Interviewer: The target is fatty acid binding protein 6 from Acanthomorphata, with this sequence: MAFTGKYELESQENYEEFLEAIGLLKAKTDHKVVTEVVQDGNNFTWTQTIPNWTWSNSFTVGQECELATMTGAKFTAPVTMEGDKISIQFPQYHFTAEILEDKLVMNCITPGEKGVTLKRVSKRI

The starting design is a 68-residue minibinder: DEELEAFVRSMVEFAKRKLEELLREGLEEEAEFFLYEFAGELFMNAPRDRAREAFREVYNFFLEVKRR

Predicted starting complex, target first:
Amino acid sequence: MAFTGKYELESQENYEEFLEAIGLLKAKTDHKVVTEVVQDGNNFTWTQTIPNWTWSNSFTVGQECELATMTGAKFTAPVTMEGDKISIQFPQYHFTAEILEDKLVMNCITPGEKGVTLKRVSKRI
Amino acid sequence: DEELEAFVRSMVEFAKRKLEELLREGLEEEAEFFLYEFAGELFMNAPRDRAREAFREVYNFFLEVKRR
Repeated sequence: MAFTGKYELESQENYEEFLEAIGLLKAKTDHKVVTEVVQDGNNFTWTQTIPNWTWSNSFTVGQECELATMTGAKFTAPVTMEGDKISIQFPQYHFTAEILEDKLVMNCITPGEKGVTLKRVSKRI
Repeated sequence: DEELEAFVRSMVEFAKRKLEELLREGLEEEAEFFLYEFAGELFMNAPRDRAREAFREVYNFFLEVKRR
């Protein structure tokens, strides 16, 4: 399946802009972020791991799915796939994920004139 | 609105408990990793200004516990 694999975060954009605006100075944190995806047809298990914390979601493309944040707080969002791109419409932003050049590319896009796109690119490991 | 605020409070209260737990175990770096990812989660799930406010509350709590 196209998304199945393990991916380690290698680059990100605009994350530090947010953190600097609120006074957090750990912009150089070198912690590993690993994303493991298991895809079976339209069914996904999406697991993210950092040192000493792991959180996971299972969802099905084509349905409204119950999802949880890293803190376990739950919300519901429609999950679709357009071509090879997963799309999830969160209440405050639009999430997409796709495989580009064997890397997992994720974007979180906030709407509006002052919108920000958070981007994370993770290499297959 | 009330649903958004309850959602944000839920995230904040969990994060505070997790940070206190990590710091109590001497895992300061792990607490910082958690904060870094938590900031992103707040930004993704709340309006920007509310996310900043919520994160500052959690970060100030982190600093307070660390001083103990």

Where do they meet?

Designer: The binder has three helices. Its second lies across target strand residues such as I50, M70 and R120 and reaches the helical residues Y15, F18 and L19. The first covers the target's W53, T69 and F75, and the third meets its I22 and L24. Every structure and every shift in binding here is a computed prediction, not a measurement.

Interviewer: What happens with E to Y at binder position 41 and Y to W at 59?

Designer: Predicted affinity falls. In the starting design, E41 hydrogen-bonds to the backbone of the target's M70, and Y59 rests against its L24. The variant cannot be placed reliably, so neither substitution can be singled out.

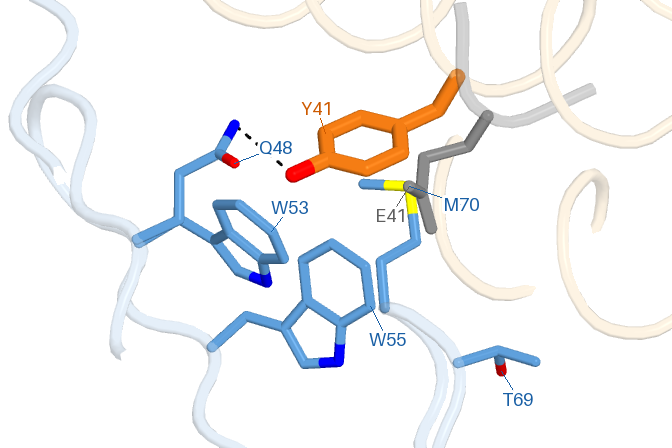
E to Y at position 41, with the old side chain gray, the new one orange, and target residues including T69 and M70 blue. The close-ups each come from a single predicted structure, whose polar contacts are dashed; the text counts only contacts that most of the models share.

Interviewer: What about S to D at position 10, M to I at 11 and F to Y at 34?

Designer: That design is predicted to bind far more weakly. Originally S10 grazes the target's A73, M11 meets its T69, and F34 sits against its W53 and M70. A hydroxyl may suit that greasy patch poorly, but no dependable structure is available to confirm it.

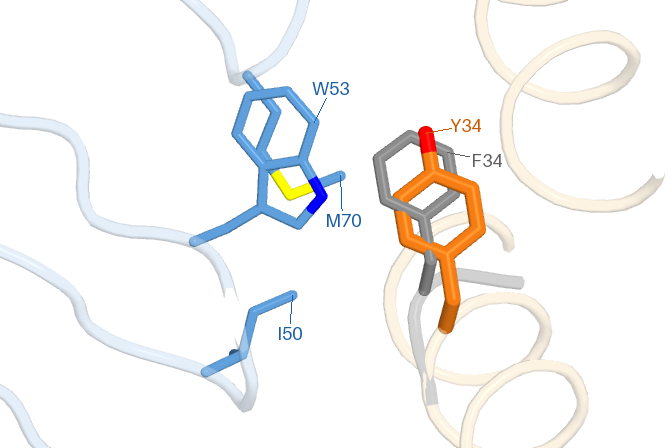
F to Y at position 34, beside the target's I50, W53 and M70.

Interviewer: And F to L at position 33 with E to F at 41?

Designer: This is a poorer predicted binder. F33 normally lies against the target's H31 and P51. The new arrangement is uncertain, though a phenylalanine side chain at 41 cannot supply glutamate's hydrogen bond.

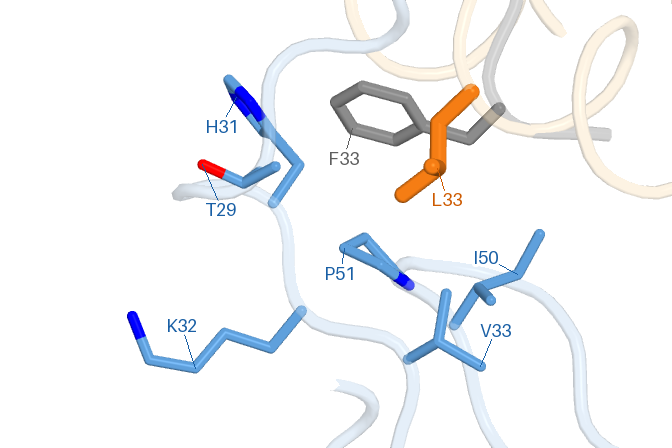
F to L at position 33, near the target's H31, I50 and P51.

Interviewer: How does F to V at position 38 fare alone?

Designer: Predicted affinity falls sharply. F38, on the second helix, covers the target's T71. Valine is shorter and less suited to helices, so it may cost both contact and stability, although no clear binding mode emerges.

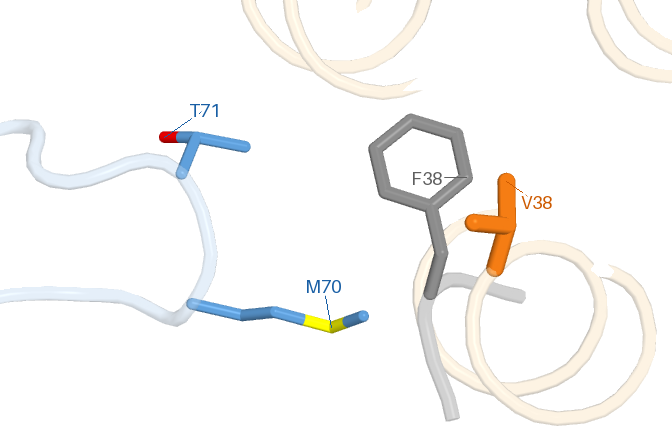
F to V at position 38, with the target's M70 and T71.

Interviewer: What about E to F at position 37?

Designer: It is predicted to diminish binding. E37 forms a salt bridge with the target's R120 and a hydrogen bond to its H31. Phenylalanine offers neither, and its rigid ring may fit badly, but its placement is unresolved.

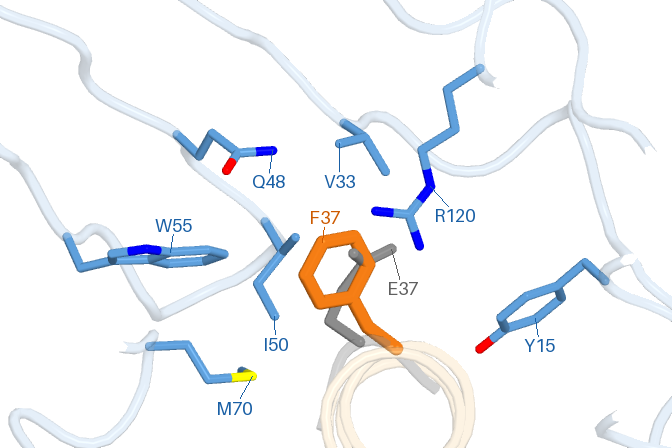
E to F at position 37, among the target's Y15, I50, M70 and R120.

Interviewer: Suppose E to M at position 37 comes with F to Y at both 33 and 38?

Designer: That is expected to be a much weaker binder. It removes the charge facing the target's R120 and adds hydroxyls to rings that lay against its P51 and T71. Without a trustworthy complex, the cause stays open.

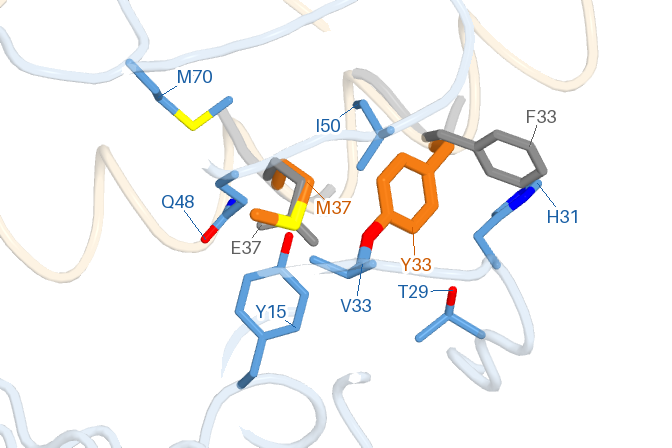
E to M at position 37 and F to Y at 33, near the target's H31, I50 and M70.

Interviewer: And E to M at position 37 with F to N at 14?

Designer: Predicted affinity is essentially unchanged, so the starting design remains the current lead. M37 still touches the target's M70 but loses the polar links. N14 gives up the target's W53 and hydrogen-bonds to the backbone of its T71. Gains may offset losses, and the salt bridge appears dispensable in this combination.

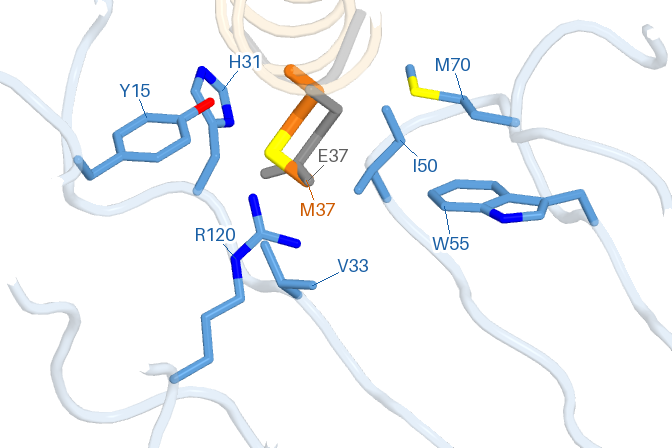
E to M at position 37, with the target's H31, M70 and R120.

Interviewer: What does G to M at position 40 do?

Designer: It is predicted to boost binding, and this design becomes the current lead. Glycine offered only a backbone hydrogen bond to the target's Y15, whereas methionine reaches its F18, L118 and R120. Filling that space with a flexible, nonpolar chain plausibly outweighs the hydrogen bonds lost nearby.

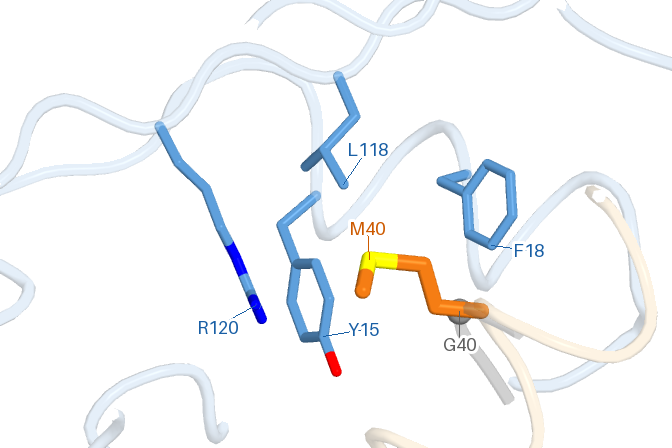
G to M at position 40, among the target's Y15, F18, L118 and R120.

Interviewer: From there, what about F to H at position 14, M to V at 40 and E to V at 41?

Designer: The result is a far poorer predicted binder, and it docks differently. Position 14 moves from the target's W53 to its L24 and L25, V40 meets its W55, and V41 loses the bond to its M70. Adjacent valines may also unsettle the helix.

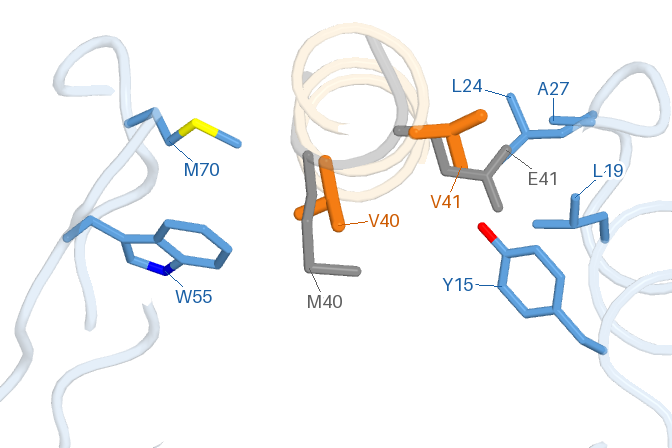
E to V at position 41 and M to V at 40, with the old binder overlaid on the new pose, near the target's Y15, L19 and W55.

Interviewer: And R to V at position 52?

Designer: Predicted affinity falls. Neither side chain holds a steady target contact from this third-helix position, so direct contacts do not explain it. Elsewhere, the binder's M40 shifts from the target's F18 to its Y15.

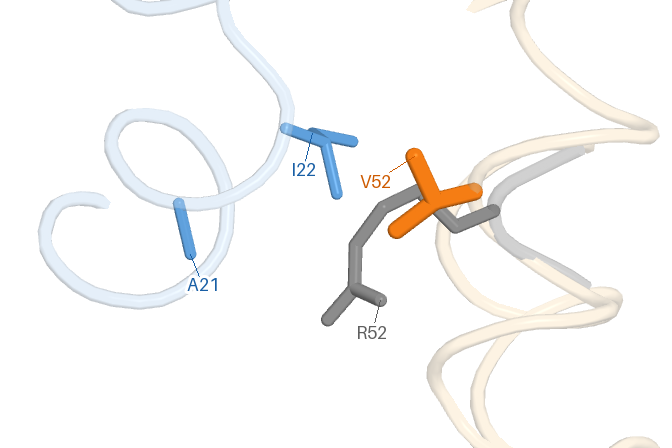
R to V at position 52, with the target's A21 and I22.

Interviewer: What about L to H at position 27?

Designer: Predicted binding stays about level, and the substitution is not kept. Either residue only brushes the target's N52 from a binder loop, which may be why the choice matters little.

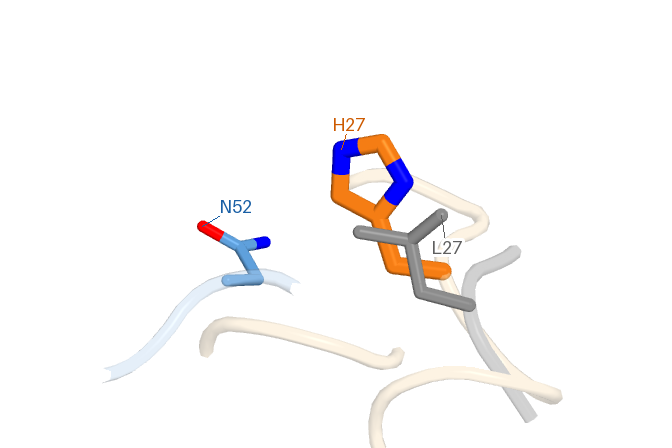
L to H at position 27, beside the target's N52.

Interviewer: How about K to H at position 18 with E to D at 41?

Designer: The design is predicted to bind more tightly, and both substitutions join the current lead. H18 lies against the target's W53 as lysine did, and D41 retains the contacts with its T69 and M70, including the backbone hydrogen bond. A shorter acid might make that bond with less loss of freedom, but the unchanged contacts do not show which substitution helps.

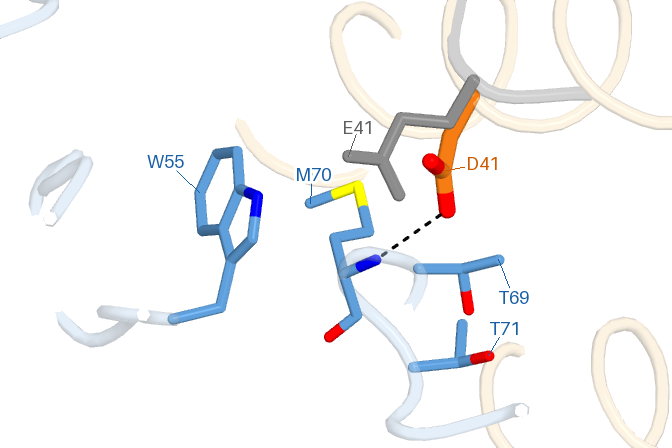
E to D at position 41, near the target's T69, M70 and T71.

Interviewer: What follows from F to Y at position 14 and Y to F at 36?

Designer: It is expected to be a weaker binder. Y14 gains a hydrogen bond to the target's W53, and F36 trades its A27 for a broader patch including F18, I22 and H31. However, the binder's M44 loses its backbone bond to the target's Q92, so local gains may come at a cost further along the helix.

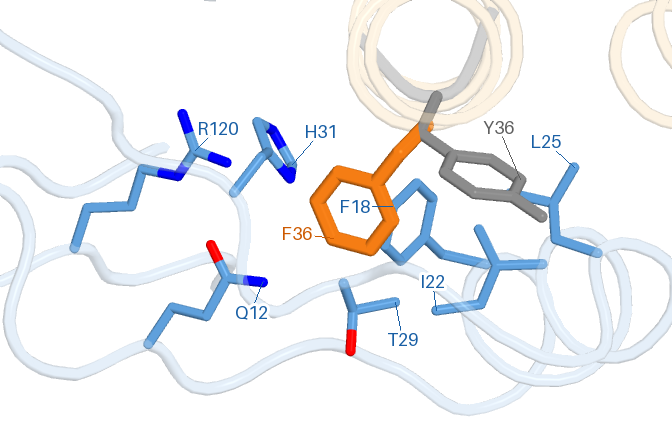
Y to F at position 36, among the target's Q12, F18, I22 and H31.

Interviewer: And M to H at position 11, E to Y at 37 and R to Q at 48?

Designer: Together they are predicted to diminish binding greatly. In the current lead, M11 touches the target's T69, E37 pairs with its R120, and R48 only skims the surface. No reliable complex emerges, though the result fits the idea that rings are unwelcome at 37.

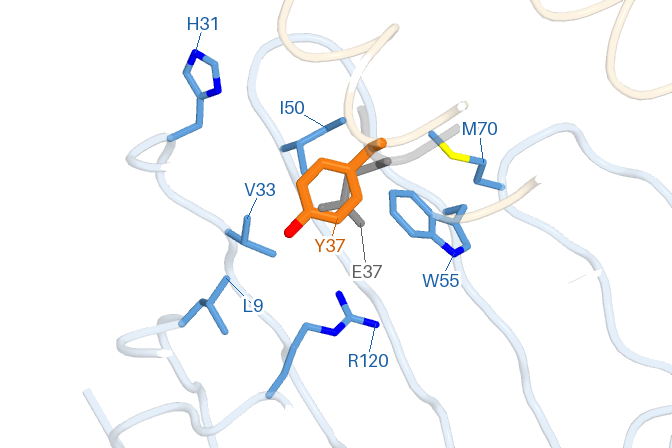
E to Y at position 37, with the target's H31, I50, M70 and R120.

Interviewer: What about E to Q at position 32 and F to A at 33?

Designer: Predicted affinity rises, making this the current lead. Position 32 has no lasting target contact before or after. A33 keeps the target's H31 but releases its P51, while the binder's Y36 gains the target's T29. A smaller residue may let the helix settle, although removing the charge at 32 could also contribute.

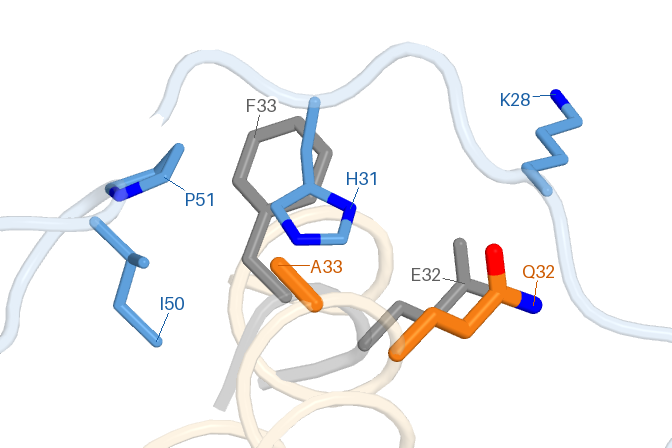
F to A at position 33 and E to Q at 32, near the target's K28, H31 and P51.

Interviewer: How do F to V at position 14, E to D at 30 and F to G at 43 fare?

Designer: This is expected to be a stronger binder, and all three carry forward. V14 preserves contact with the target's W53 and T71. D30 stays against its P51 and now hydrogen-bonds to its N52, whose backbone also bonds to the binder's H18. G43 largely lets go of the target's F18 and I22. The new polar links may outweigh that loss, but the substitutions cannot be separated.

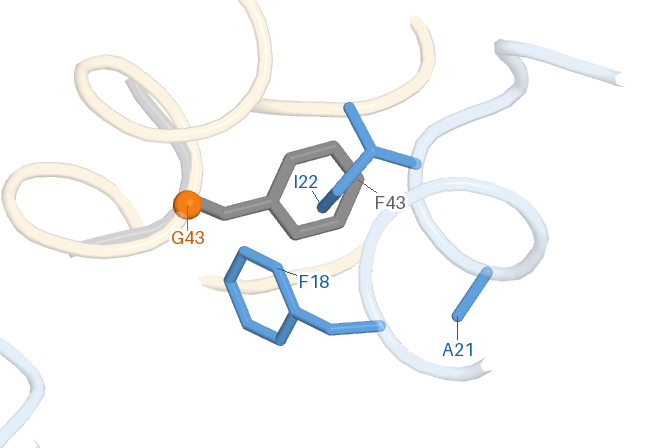
F to G at position 43, beside the target's F18, A21 and I22.

Interviewer: What about D to E at position 30 with A to F at 33?

Designer: The design is predicted to bind more weakly. F33 regains the target's P51, but E30 loses the hydrogen bond to its N52, and the binder's Y36 leaves the target's L19 and A27. That suggests the shorter pair fits this edge better.

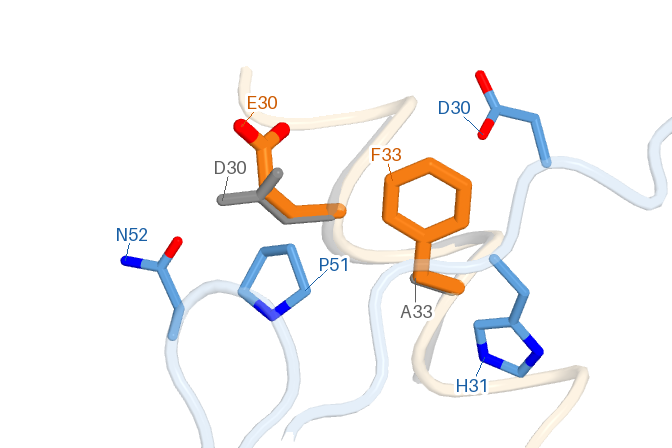
A to F at position 33 and D to E at 30, with the target's H31, P51 and N52.

Interviewer: And H to A at position 18, D to L at 41 and M to Y at 44?

Designer: Predicted affinity falls steeply. The new residues all touch the target, and Y44 even adds its Y15 and L118. Yet the hydrogen bonds to the target backbone at N52, M70 and Q92 disappear, and nonpolar contact apparently does not replace them.

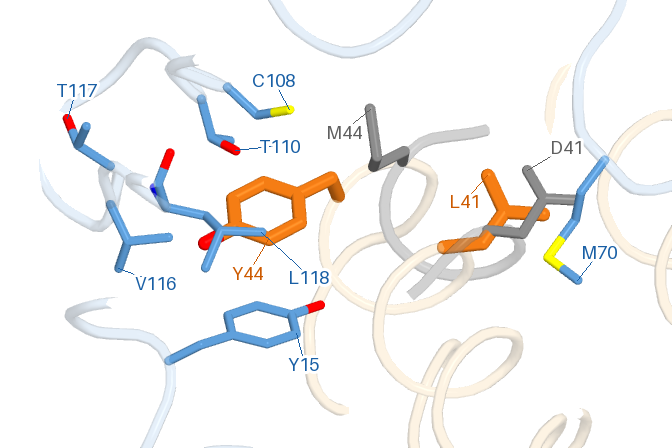
M to Y at position 44 and D to L at 41, near the target's Y15, M70, C108 and L118.

Interviewer: What happens with F to Q at position 34 and D to E at 41?

Designer: That is a much poorer predicted binder. Q34 gains hydrogen bonds to the target backbone at P51 and N52 but loses its M70. E41 keeps aspartate's contacts and was present in earlier leads, so losing the ring at 34 is the likelier cause, though it is not isolated.

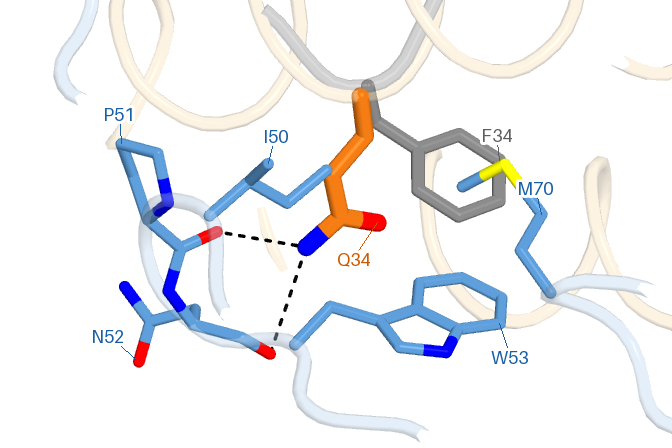
F to Q at position 34, among the target's I50, P51, N52, W53 and M70.

Interviewer: Which design comes out best overall?

Designer: The one carrying V14, H18, D30, Q32, A33, M40, D41 and G43. It is predicted to bind far more tightly than the start, with a confidently modelled interface. Its sequence is: DEELEAFVRSMVEVAKRHLEELLREGLEEDAQAFLYEFAMDLGMNAPRDRAREAFREVYNFFLEVKRR

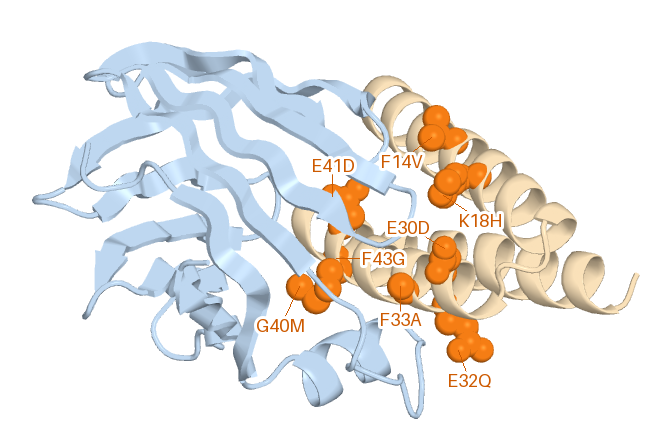
The whole final complex, with the target pale blue, the binder pale orange and side chains that differ from the start as orange spheres.

Interviewer: So what does this target want from a binder?

Designer: The predictions favor a central helix that mixes nonpolar bulk with well-placed acids. That means phenylalanine at 34 against the target's I50, W53 and M70, another at 38 over its T71, and methionine at 40 by its Y15, F18 and L19. Single substitutions support the choices at 38 and 40. Glutamate at 37 suits the target's H31 and R120, though methionine is tolerated in one combination, and aspartate at 41 suits the backbone of its M70. Y36 and M44 extend the interface to the target's Q12 and Q92.

On the flanks, the binder's F7, M11 and F55 supply nonpolar cover. The predictions also favor H18 and D30 bonding to the target's N52, and a small residue at 33, although that evidence comes from combined substitutions. They disfavor aromatic rings at 37, valine at 38 or 52, and the combinations that make 34 more polar or remove the acid at 41. Extra contact alone does not reliably raise predicted affinity, particularly when hydrogen bonds to the target's backbone are lost.